Design review of a minibinder against a zinc-ribbon domain-containing protein

A phenylalanine lodged in a run of isoleucines and prolines is the most distinctive residue of this site on the target, a zinc-ribbon domain-containing protein. It belongs to a hydrophobic face built from strands, with lysines and arginines to one side.

The target sequence is: MFIIWGTRPLTKNFGTTSQALTCRHCNNTSYFNIVSHKIWFTLYFIPIFPIEIERKIECPICEYGYSVKKEQFREILKEEGIGV

The starting binder, a helical design of 93 residues, is: NNHDHEDEKEKKLLIEIMMLFIEVVQLVPKAVDNGDVKAARIALSKLEKLYDKLVRALENGYADEEDIPHVYLSIYVAIILYIIVSEALKKNQ

A model of the two together, with the target as the first chain:
């Protein structure tokens, strides 16, 4: 019997903010990406559950941004009308 | 605050689930291919803990809504491995 396991990073883009924000790193004004960065445990290369999760509002140009907590992220998605 | 403590509990639980999966996938070949009764009994104990922790992750709302199907998949995998190891134990004791 041979069981293959590993980890895999997966990024999901939920959309952008409805209001433009000025990035403090690059000084450009843009609609920020609403993203999650997850590391998944895999069996036979199939992601089965996440082991690490970062939720972020990030500049589309330089990827500098704001990590947010789970509850705040949920509120932002609700405010932007984004279903999960 | 409460959010910081809950985030740390979530992270700890997810790591425990990962470690149990890794330990089990290393024990299953020993139990099934080698007829290792000791490995089989340890694997069954760890699979029971794994099942309980996966259910607790769902009950505590630690899984994002989009991830819930994957957590159910993980529970199915734990059940299937439990059955496989149980049958191997029956054959070899």
């Amino acid at each position: 019997m041979f069981i293959i396991w590993g980890t895999r990073p997966l990024t999901k883009n939920f959309g952008t903010t409805s209001q433009a924000l000025t990035c403090r790193h690059c000084n450009n004004t843009s609609y920020f990406n609403i993203v999650s960065h997850k590391i998944w445990f895999t069996l036979y290369f199939i992601p089965i559950f996440p082991i690490e999760i970062e939720r972020k509002i990030e500049c589309p140009i330089c990827e500098y941004g704001y990590s947010v907590k789970k509850e705040q992220f949920r509120e932002i998605l609700k405010e932007e009308g984004i279903g999960v | 605050n409460n959010h910081d403590h809950e985030d740390e509990k979530e992270k700890k639980l997810l790591i425990e689930i990962m470690m149990l999966f890794i330990e089990v996938v290393q024990l299953v070949p020993k139990a099934v291919d080698n007829g290792d009764v000791k490995a089989a009994r340890i694997a069954l104990s760890k699979l029971e803990k794994l099942y309980d922790k996966l259910v607790r992750a769902l009950e505590n709302g630690y899984a994002d809504e989009e991830d819930i199907p994957h957590v159910y998949l993980s529970i199915y995998v734990a059940i299937i491995l439990y059955i496989i190891v149980s049958e191997a134990l029956k054959k070899n004791q």

All structures and changes in binding described here are computed, and none is confirmed by measurement. Each design is made from the template, the best design so far. Replacements are always in the binder, while three-letter names, such as Phe49 for that phenylalanine, belong to the target unless marked as the binder's.

Design 1 changes phenylalanine 21 to tryptophan and leucine 47 to serine. The phenylalanine, in helix 1, lies against Phe41, Leu43, Ile48 and Phe49, while the leucine, in helix 2, has no lasting target contact. Following these replacements, the complex shows improved predicted binding, and this becomes the template. The tryptophan keeps those partners except Phe49, and binder Glu10 gains a salt bridge to Arg55. A larger ring may cover the hydrophobic face better, but neither replacement is tested alone.

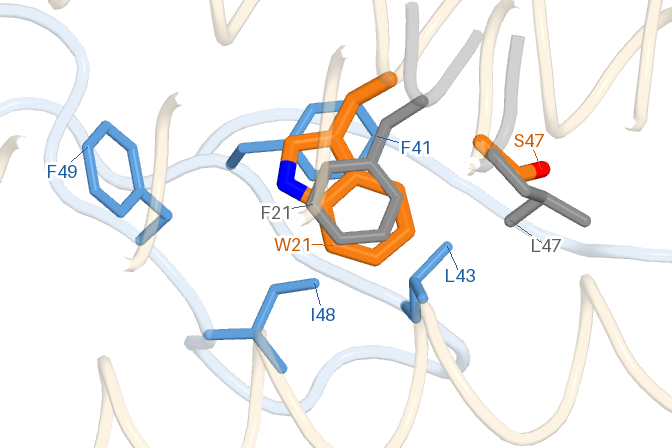
Phenylalanine 21 to tryptophan and leucine 47 to serine, with Phe41, Leu43, Ile48 and Phe49; old side chains are gray, new ones orange and target residues blue. Only one of the repeated predictions is pictured each time, with dashes for its possible hydrogen bonds; the text counts only contacts that most of the models share.

Design 2 changes aspartate 7 to lysine and isoleucine 17 to leucine in helix 1, and histidine 70 to glutamine in helix 3. The aspartate touches Lys69, the isoleucine Phe49, and the histidine Trp40 and Pro47. Within the binder, these changes decrease predicted affinity. The leucine and glutamine keep their neighbors, but the lysine finds no partner, and salt bridges to Arg55, Lys69 and Lys70 disappear. Positive charge may be unwelcome beside this basic patch.

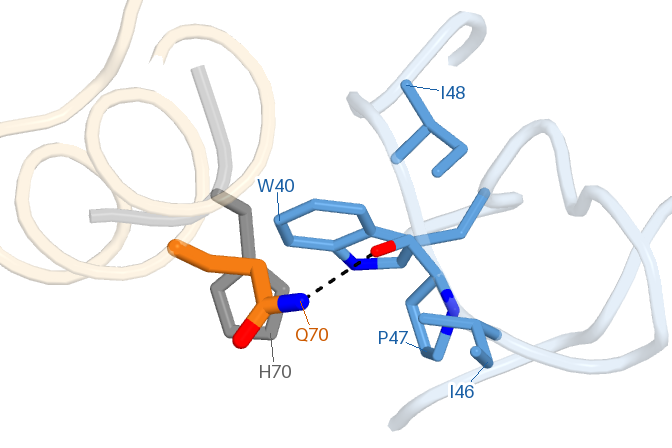
Histidine 70 to glutamine, with target Trp40, Pro47 and Ile48.

Design 3 changes glutamate 10 to valine, tryptophan 21 to methionine, serine 45 to lysine and lysine 46 to leucine. The glutamate, in helix 1, pairs with Arg55 and Lys70, and the tryptophan covers Phe41, Leu43 and Ile48; the others, in helix 2, make no steady contact. Should these be adopted, the target is expected to be held more weakly. The valine engages nothing, and the methionine meets Phe41 and Phe49. Reduced hydrophobic coverage may contribute, though the causes cannot be separated.

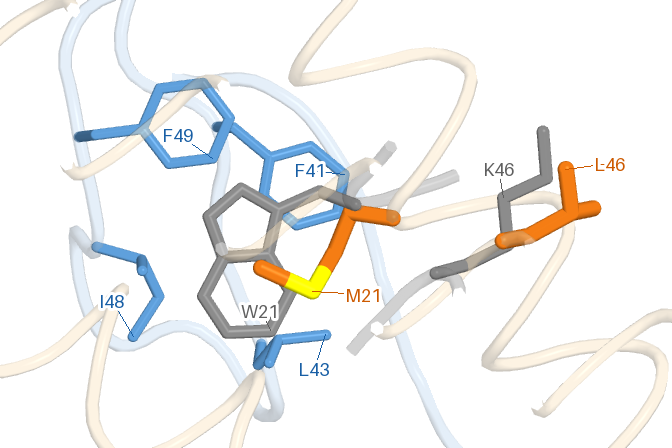
Tryptophan 21 to methionine and lysine 46 to leucine, with target Phe41, Leu43, Ile48 and Phe49.

Design 4 changes valine 25 to leucine, where helix 1 rests on Ile3 and Trp5. After this replacement, predicted affinity is about level with the template, which stays. The leucine also reaches Phe41 and Leu43, but binder Trp21 loses Leu43, so the extra bulk may merely redistribute the packing.

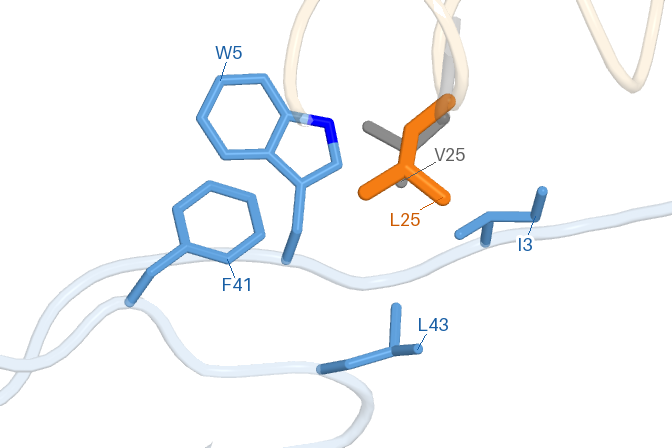
Valine 25 to leucine, with target Ile3, Trp5, Phe41 and Leu43.

In design 5 the binder is altered by tryptophan 21 to methionine, over Phe41, Leu43 and Ile48, and proline 29 to valine, beside Ile3. Its modelled grip is kept about as it was, and neither is carried forward. The valine moves to Met1, and the methionine retains the tryptophan's partners, suggesting that a flexible hydrophobic chain can sometimes serve here.

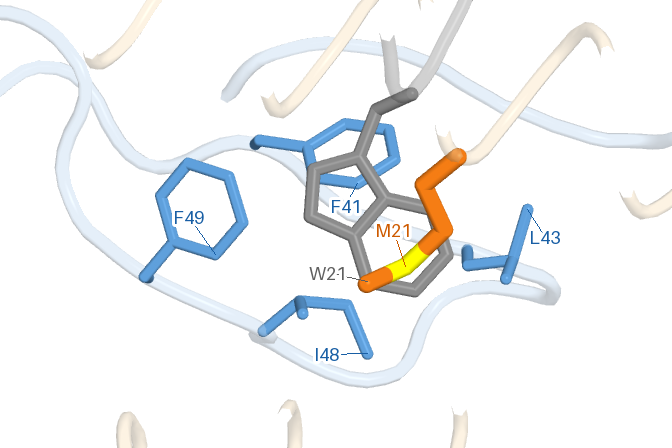
Tryptophan 21 to methionine, with target Phe41, Leu43, Ile48 and Phe49.

Design 6 changes isoleucine 17 to leucine, alanine 63 to glutamate and aspartate 67 to leucine. The isoleucine touches Phe49, the loop alanine grazes Lys70, and the aspartate, in helix 3, pairs with Lys38 while resting on Trp40. Predicted affinity after these replacements is greatly reduced. The binder cannot be placed reliably, so its new contacts are unknown. Losing the acid at Lys38 is one plausible cause.

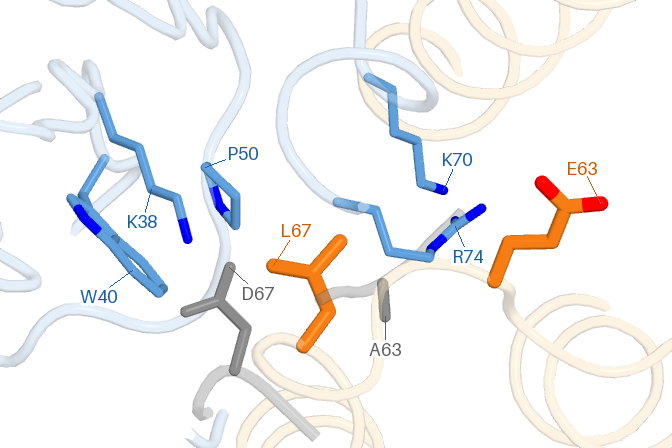
Aspartate 67 to leucine and alanine 63 to glutamate, with target Lys38, Trp40 and Lys70.

Design 7 changes methionine 18 to glutamine, leucine 54 to glutamate, aspartate 64 to tryptophan and leucine 81 to phenylalanine. In that order, the old residues touch Ile51, lean on Phe49, form salt bridges with Lys38, Arg55 and Lys70, and brush Ile3. Following these replacements, the complex shows severely impaired predicted binding. The new polar residues lose contact, the tryptophan lies on Arg74 and Leu77, and the phenylalanine just reaches Leu43. The likely problem is a double mismatch, with polar groups offered to hydrophobic surface and a neutral ring to the basic patch.

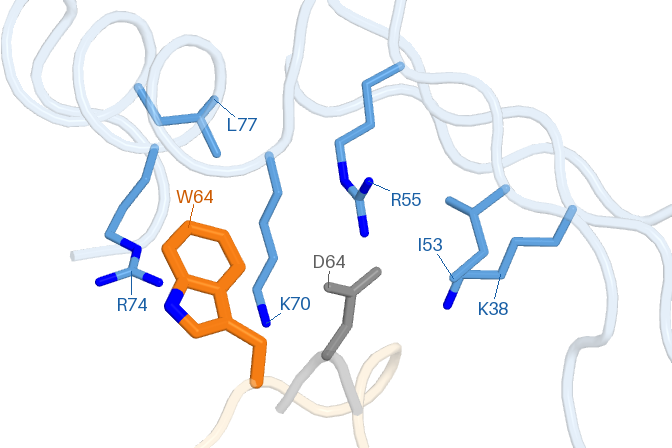
Aspartate 64 to tryptophan, with target Lys38, Arg55, Lys70, Arg74 and Leu77.

Design 8 changes aspartate 4 to alanine, aspartate 67 to asparagine and serine 74 to aspartate. The old acids pair with Lys69 and Lys38 respectively, and the serine, in helix 3, sits against Ile48. Within the binder, these changes sharply decrease predicted affinity, and no dependable arrangement of the complex emerges. Removing salt bridges and placing a charge against Ile48 could both be costly.

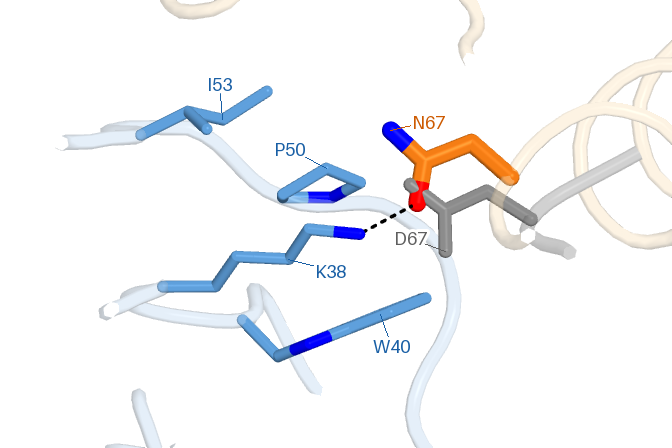
Aspartate 67 to asparagine, with target Lys38 and Trp40.

Design 9 changes glutamate 10 to glutamine, at the bridges to Arg55 and Lys70, and tryptophan 21 to phenylalanine, over Phe41, Leu43 and Ile48. Should both be adopted, the target is expected to be held about equally tightly, so the template stays. The glutamine only skims Ile53, and the phenylalanine keeps Phe41 and Ile48. Apparently neither those bridges nor the larger ring is essential, which tempers the reading of design 1.

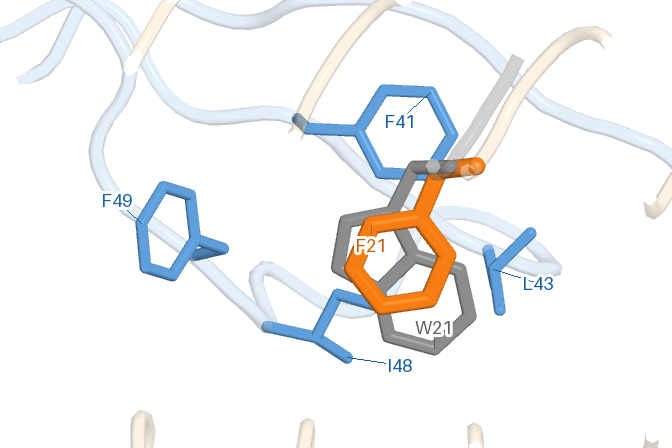
Tryptophan 21 to phenylalanine, with target Phe41, Leu43, Ile48 and Phe49.

Design 10 changes glutamate 66 to arginine, where helix 3 forms a salt bridge with Lys38. After this replacement, the binder shows a predicted loss in affinity relative to the template. The bridge is gone and the arginine sits near Lys12, so attraction has probably given way to repulsion.

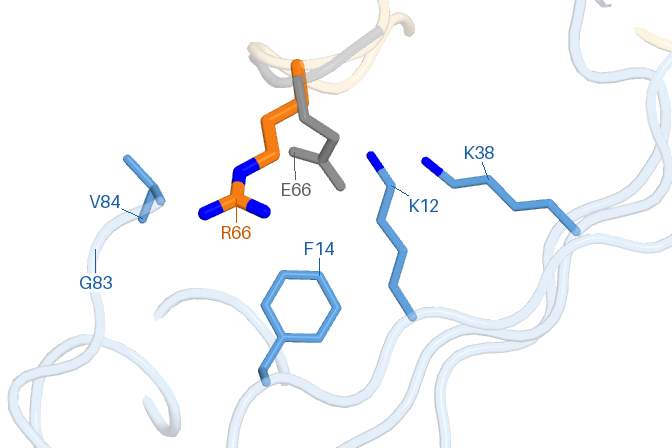
Glutamate 66 to arginine, with target Lys12, Phe14 and Lys38.

In design 11 the binder is altered by leucine 14 to asparagine, where helix 1 meets Phe49, Ile51 and Ile53. Its modelled grip is thereby tightened, and this becomes the template. The asparagine keeps only Phe49, and binder Glu10 loses its bridge to Arg55. These contacts do not explain the gain.

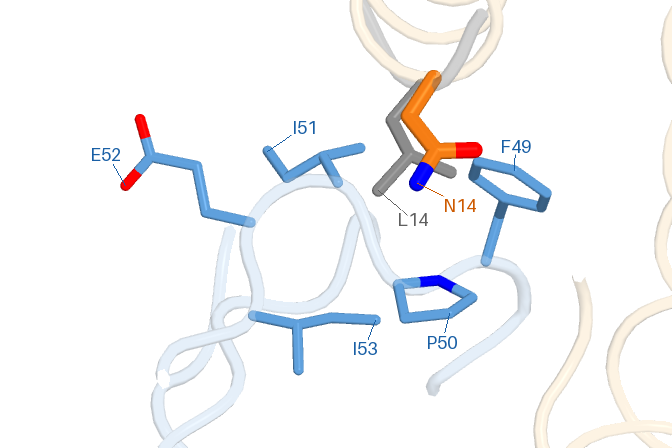
Leucine 14 to asparagine, with target Phe49, Pro50, Ile51 and Ile53.

Design 12 changes isoleucine 17 to alanine, methionine 18 to phenylalanine, alanine 57 to lysine and leucine 81 to phenylalanine. The isoleucine touches Phe49 and the methionine Ile51; the alanine, in helix 2, has no steady partner, and the leucine, in helix 3, grazes Ile3. Predicted affinity after these replacements is improved, and all enter the template. Binder Phe18 spans Thr7, Phe41 and Ile51, and binder Phe81 covers Met1, Ile3 and Leu43. The lysine lies along Phe49 and Pro50, and the new alanine still meets Phe49. Broader hydrophobic coverage probably helps, though no single replacement can be credited.

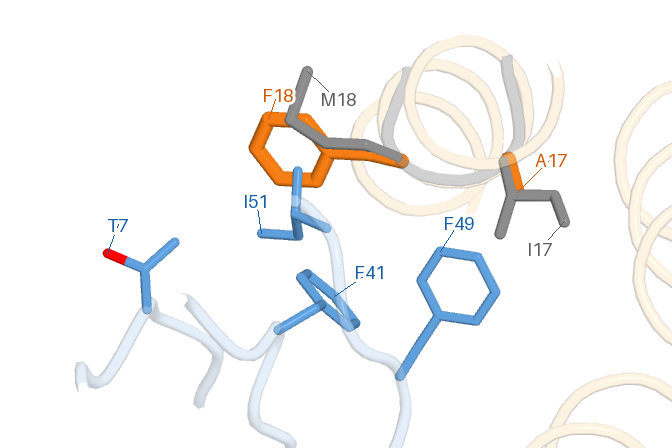
Methionine 18 to phenylalanine and isoleucine 17 to alanine, with target Thr7, Phe41, Phe49 and Ile51.

Design 13 changes phenylalanine 18 to methionine and tryptophan 21 to methionine. These rings share Phe41 and together cover Thr7, Leu43, Ile48, Phe49 and Ile51. Following the replacements, the complex shows impaired predicted binding. Neither methionine reaches Thr7 or Ile48, and binder Lys57 leaves Phe49 and Pro50. Since design 5 tolerates methionine at 21, the ring at 18 may be the greater loss.

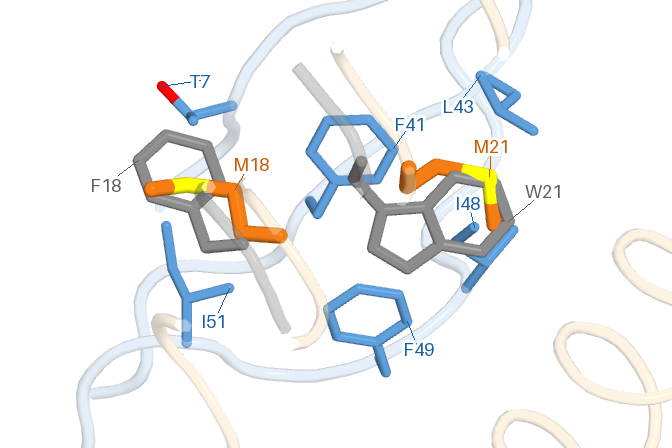
Phenylalanine 18 and tryptophan 21 each to methionine, with target Thr7, Phe41, Ile48 and Ile51.

Design 14 changes lysine 11 to leucine, alanine 17 to isoleucine and tyrosine 62 to glutamate. The lysine, in helix 1, has no stable contact, the alanine touches Phe49, and the loop tyrosine hydrogen-bonds through its backbone to Lys70. Should these be adopted, the target is expected to be held more tightly, and they are carried forward. The leucine brushes Ile51, the isoleucine rests on Phe49, and the glutamate keeps the backbone bond. Added negative charge near Lys70 and fuller packing against Phe49 are both plausible reasons.

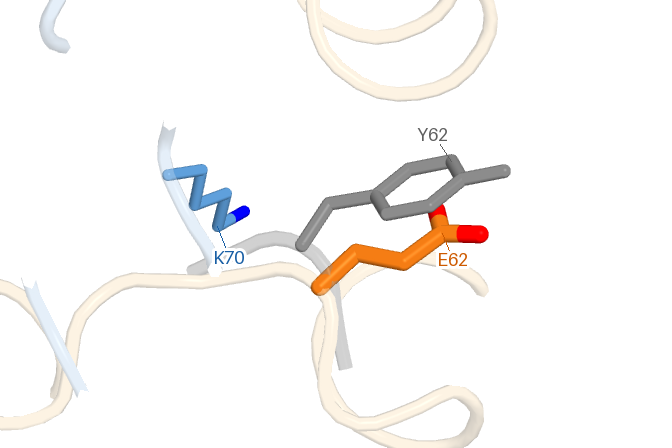
Tyrosine 62 to glutamate, with target Lys70.

Design 15 changes glutamate 10 to leucine, asparagine 14 to serine and leucine 73 to methionine. In this template the glutamate bridges Arg55 and Lys70, the asparagine touches Phe49 and Ile51 and hydrogen-bonds to the backbone of Pro50 and Ile51, and the leucine, in helix 3, meets Ile48. After these replacements, the binder shows a large predicted loss in affinity. The new leucine only grazes Lys70, the serine keeps just Phe49, and the methionine adds Ile46. Serine may be too short for the backbone bonds, and leucine may suit the basic patch poorly.

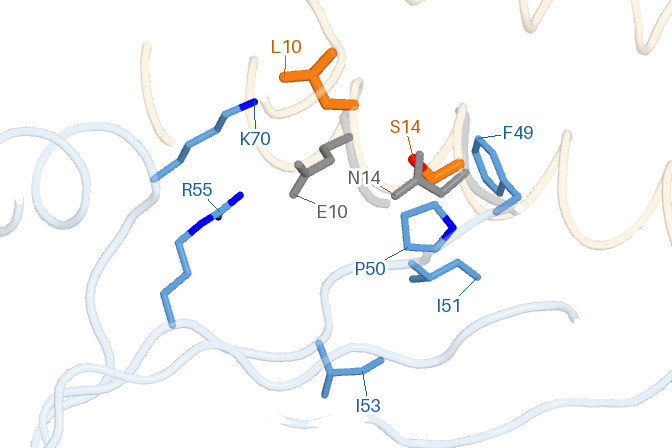
Asparagine 14 to serine and glutamate 10 to leucine, with target Pro50, Ile51, Arg55 and Lys70.

In design 16 the binder is altered by glutamate 10 to glutamine alone, again facing Arg55 and Lys70. Its modelled grip stays about as it was, and the template is kept. The glutamine has no steady partner, but binder Asp64 picks up Lys70, so another acid may compensate.

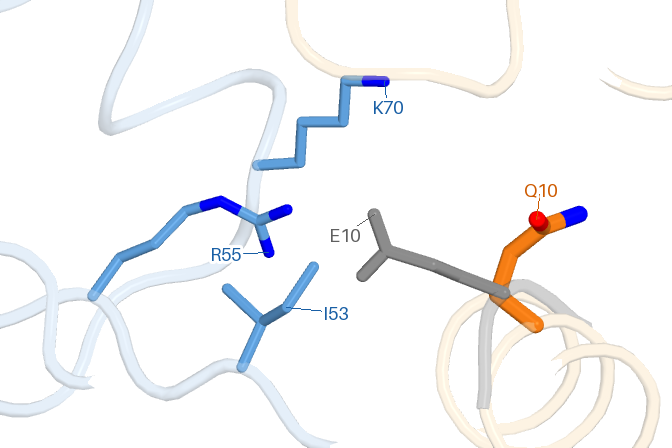
Glutamate 10 to glutamine, with target Ile53, Arg55 and Lys70.

Design 17 changes aspartate 4 to glutamate, where the start of helix 1 pairs with Lys69. Predicted affinity after this replacement is essentially unchanged, and it is not adopted. The longer acid makes only glancing contact with Lys69, while binder Asp64 gains a bridge to Lys70. The outlying bridge may be minor, or its loss offset.

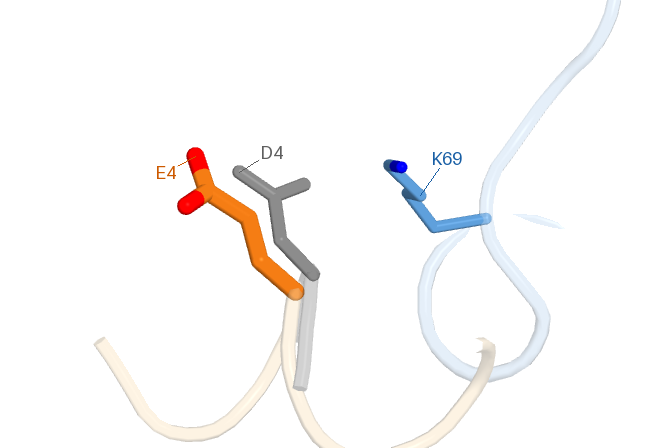
Aspartate 4 to glutamate, with target Lys69.

The best overall is design 14, predicted to bind far better than the start, with a confidently modelled interface. This binder carries Leu11, Asn14, Phe18, Trp21, Ser47, Lys57, Glu62 and Phe81, with its original Ile17 restored.

Its sequence is: NNHDHEDEKELKLNIEIFMLWIEVVQLVPKAVDNGDVKAARIALSKSEKLYDKLVRKLENGEADEEDIPHVYLSIYVAIIFYIIVSEALKKNQ

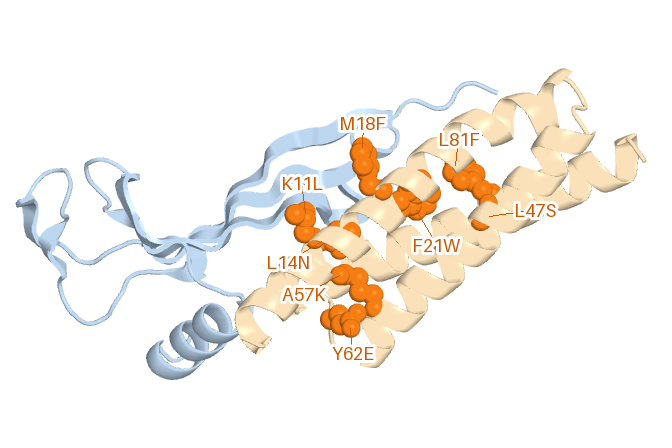
The whole final complex, with the target pale blue, the binder pale orange and side chains that differ from the start as orange spheres.

The predictions favor broad hydrophobic coverage of target Phe41, Leu43, Ile48, Phe49 and Ile51. The binder supplies it with aromatic rings at 18, 21 and 81, supported by aliphatic residues at 17, 22, 54 and 73, although position 21 accepts phenylalanine or methionine in some settings. At binder position 14 they favor asparagine over leucine, and in the best design its amide reaches the target's backbone.

They also favor acids at binder positions 64, 66 and 67, facing target Lys38 and Arg55, and perhaps at 62; the evidence is cleanest for 66. Position 10 accepts glutamate or glutamine, position 4 takes either acid, and enlarging 25 to leucine gains nothing. Positive charge at 66 is best avoided. Judging from combined replacements only, so are lysine at 7, hydrophobic residues at 10, loss of the acid at 64 or 67, and polar or charged replacements at 18, 54 and 74 against the hydrophobic face.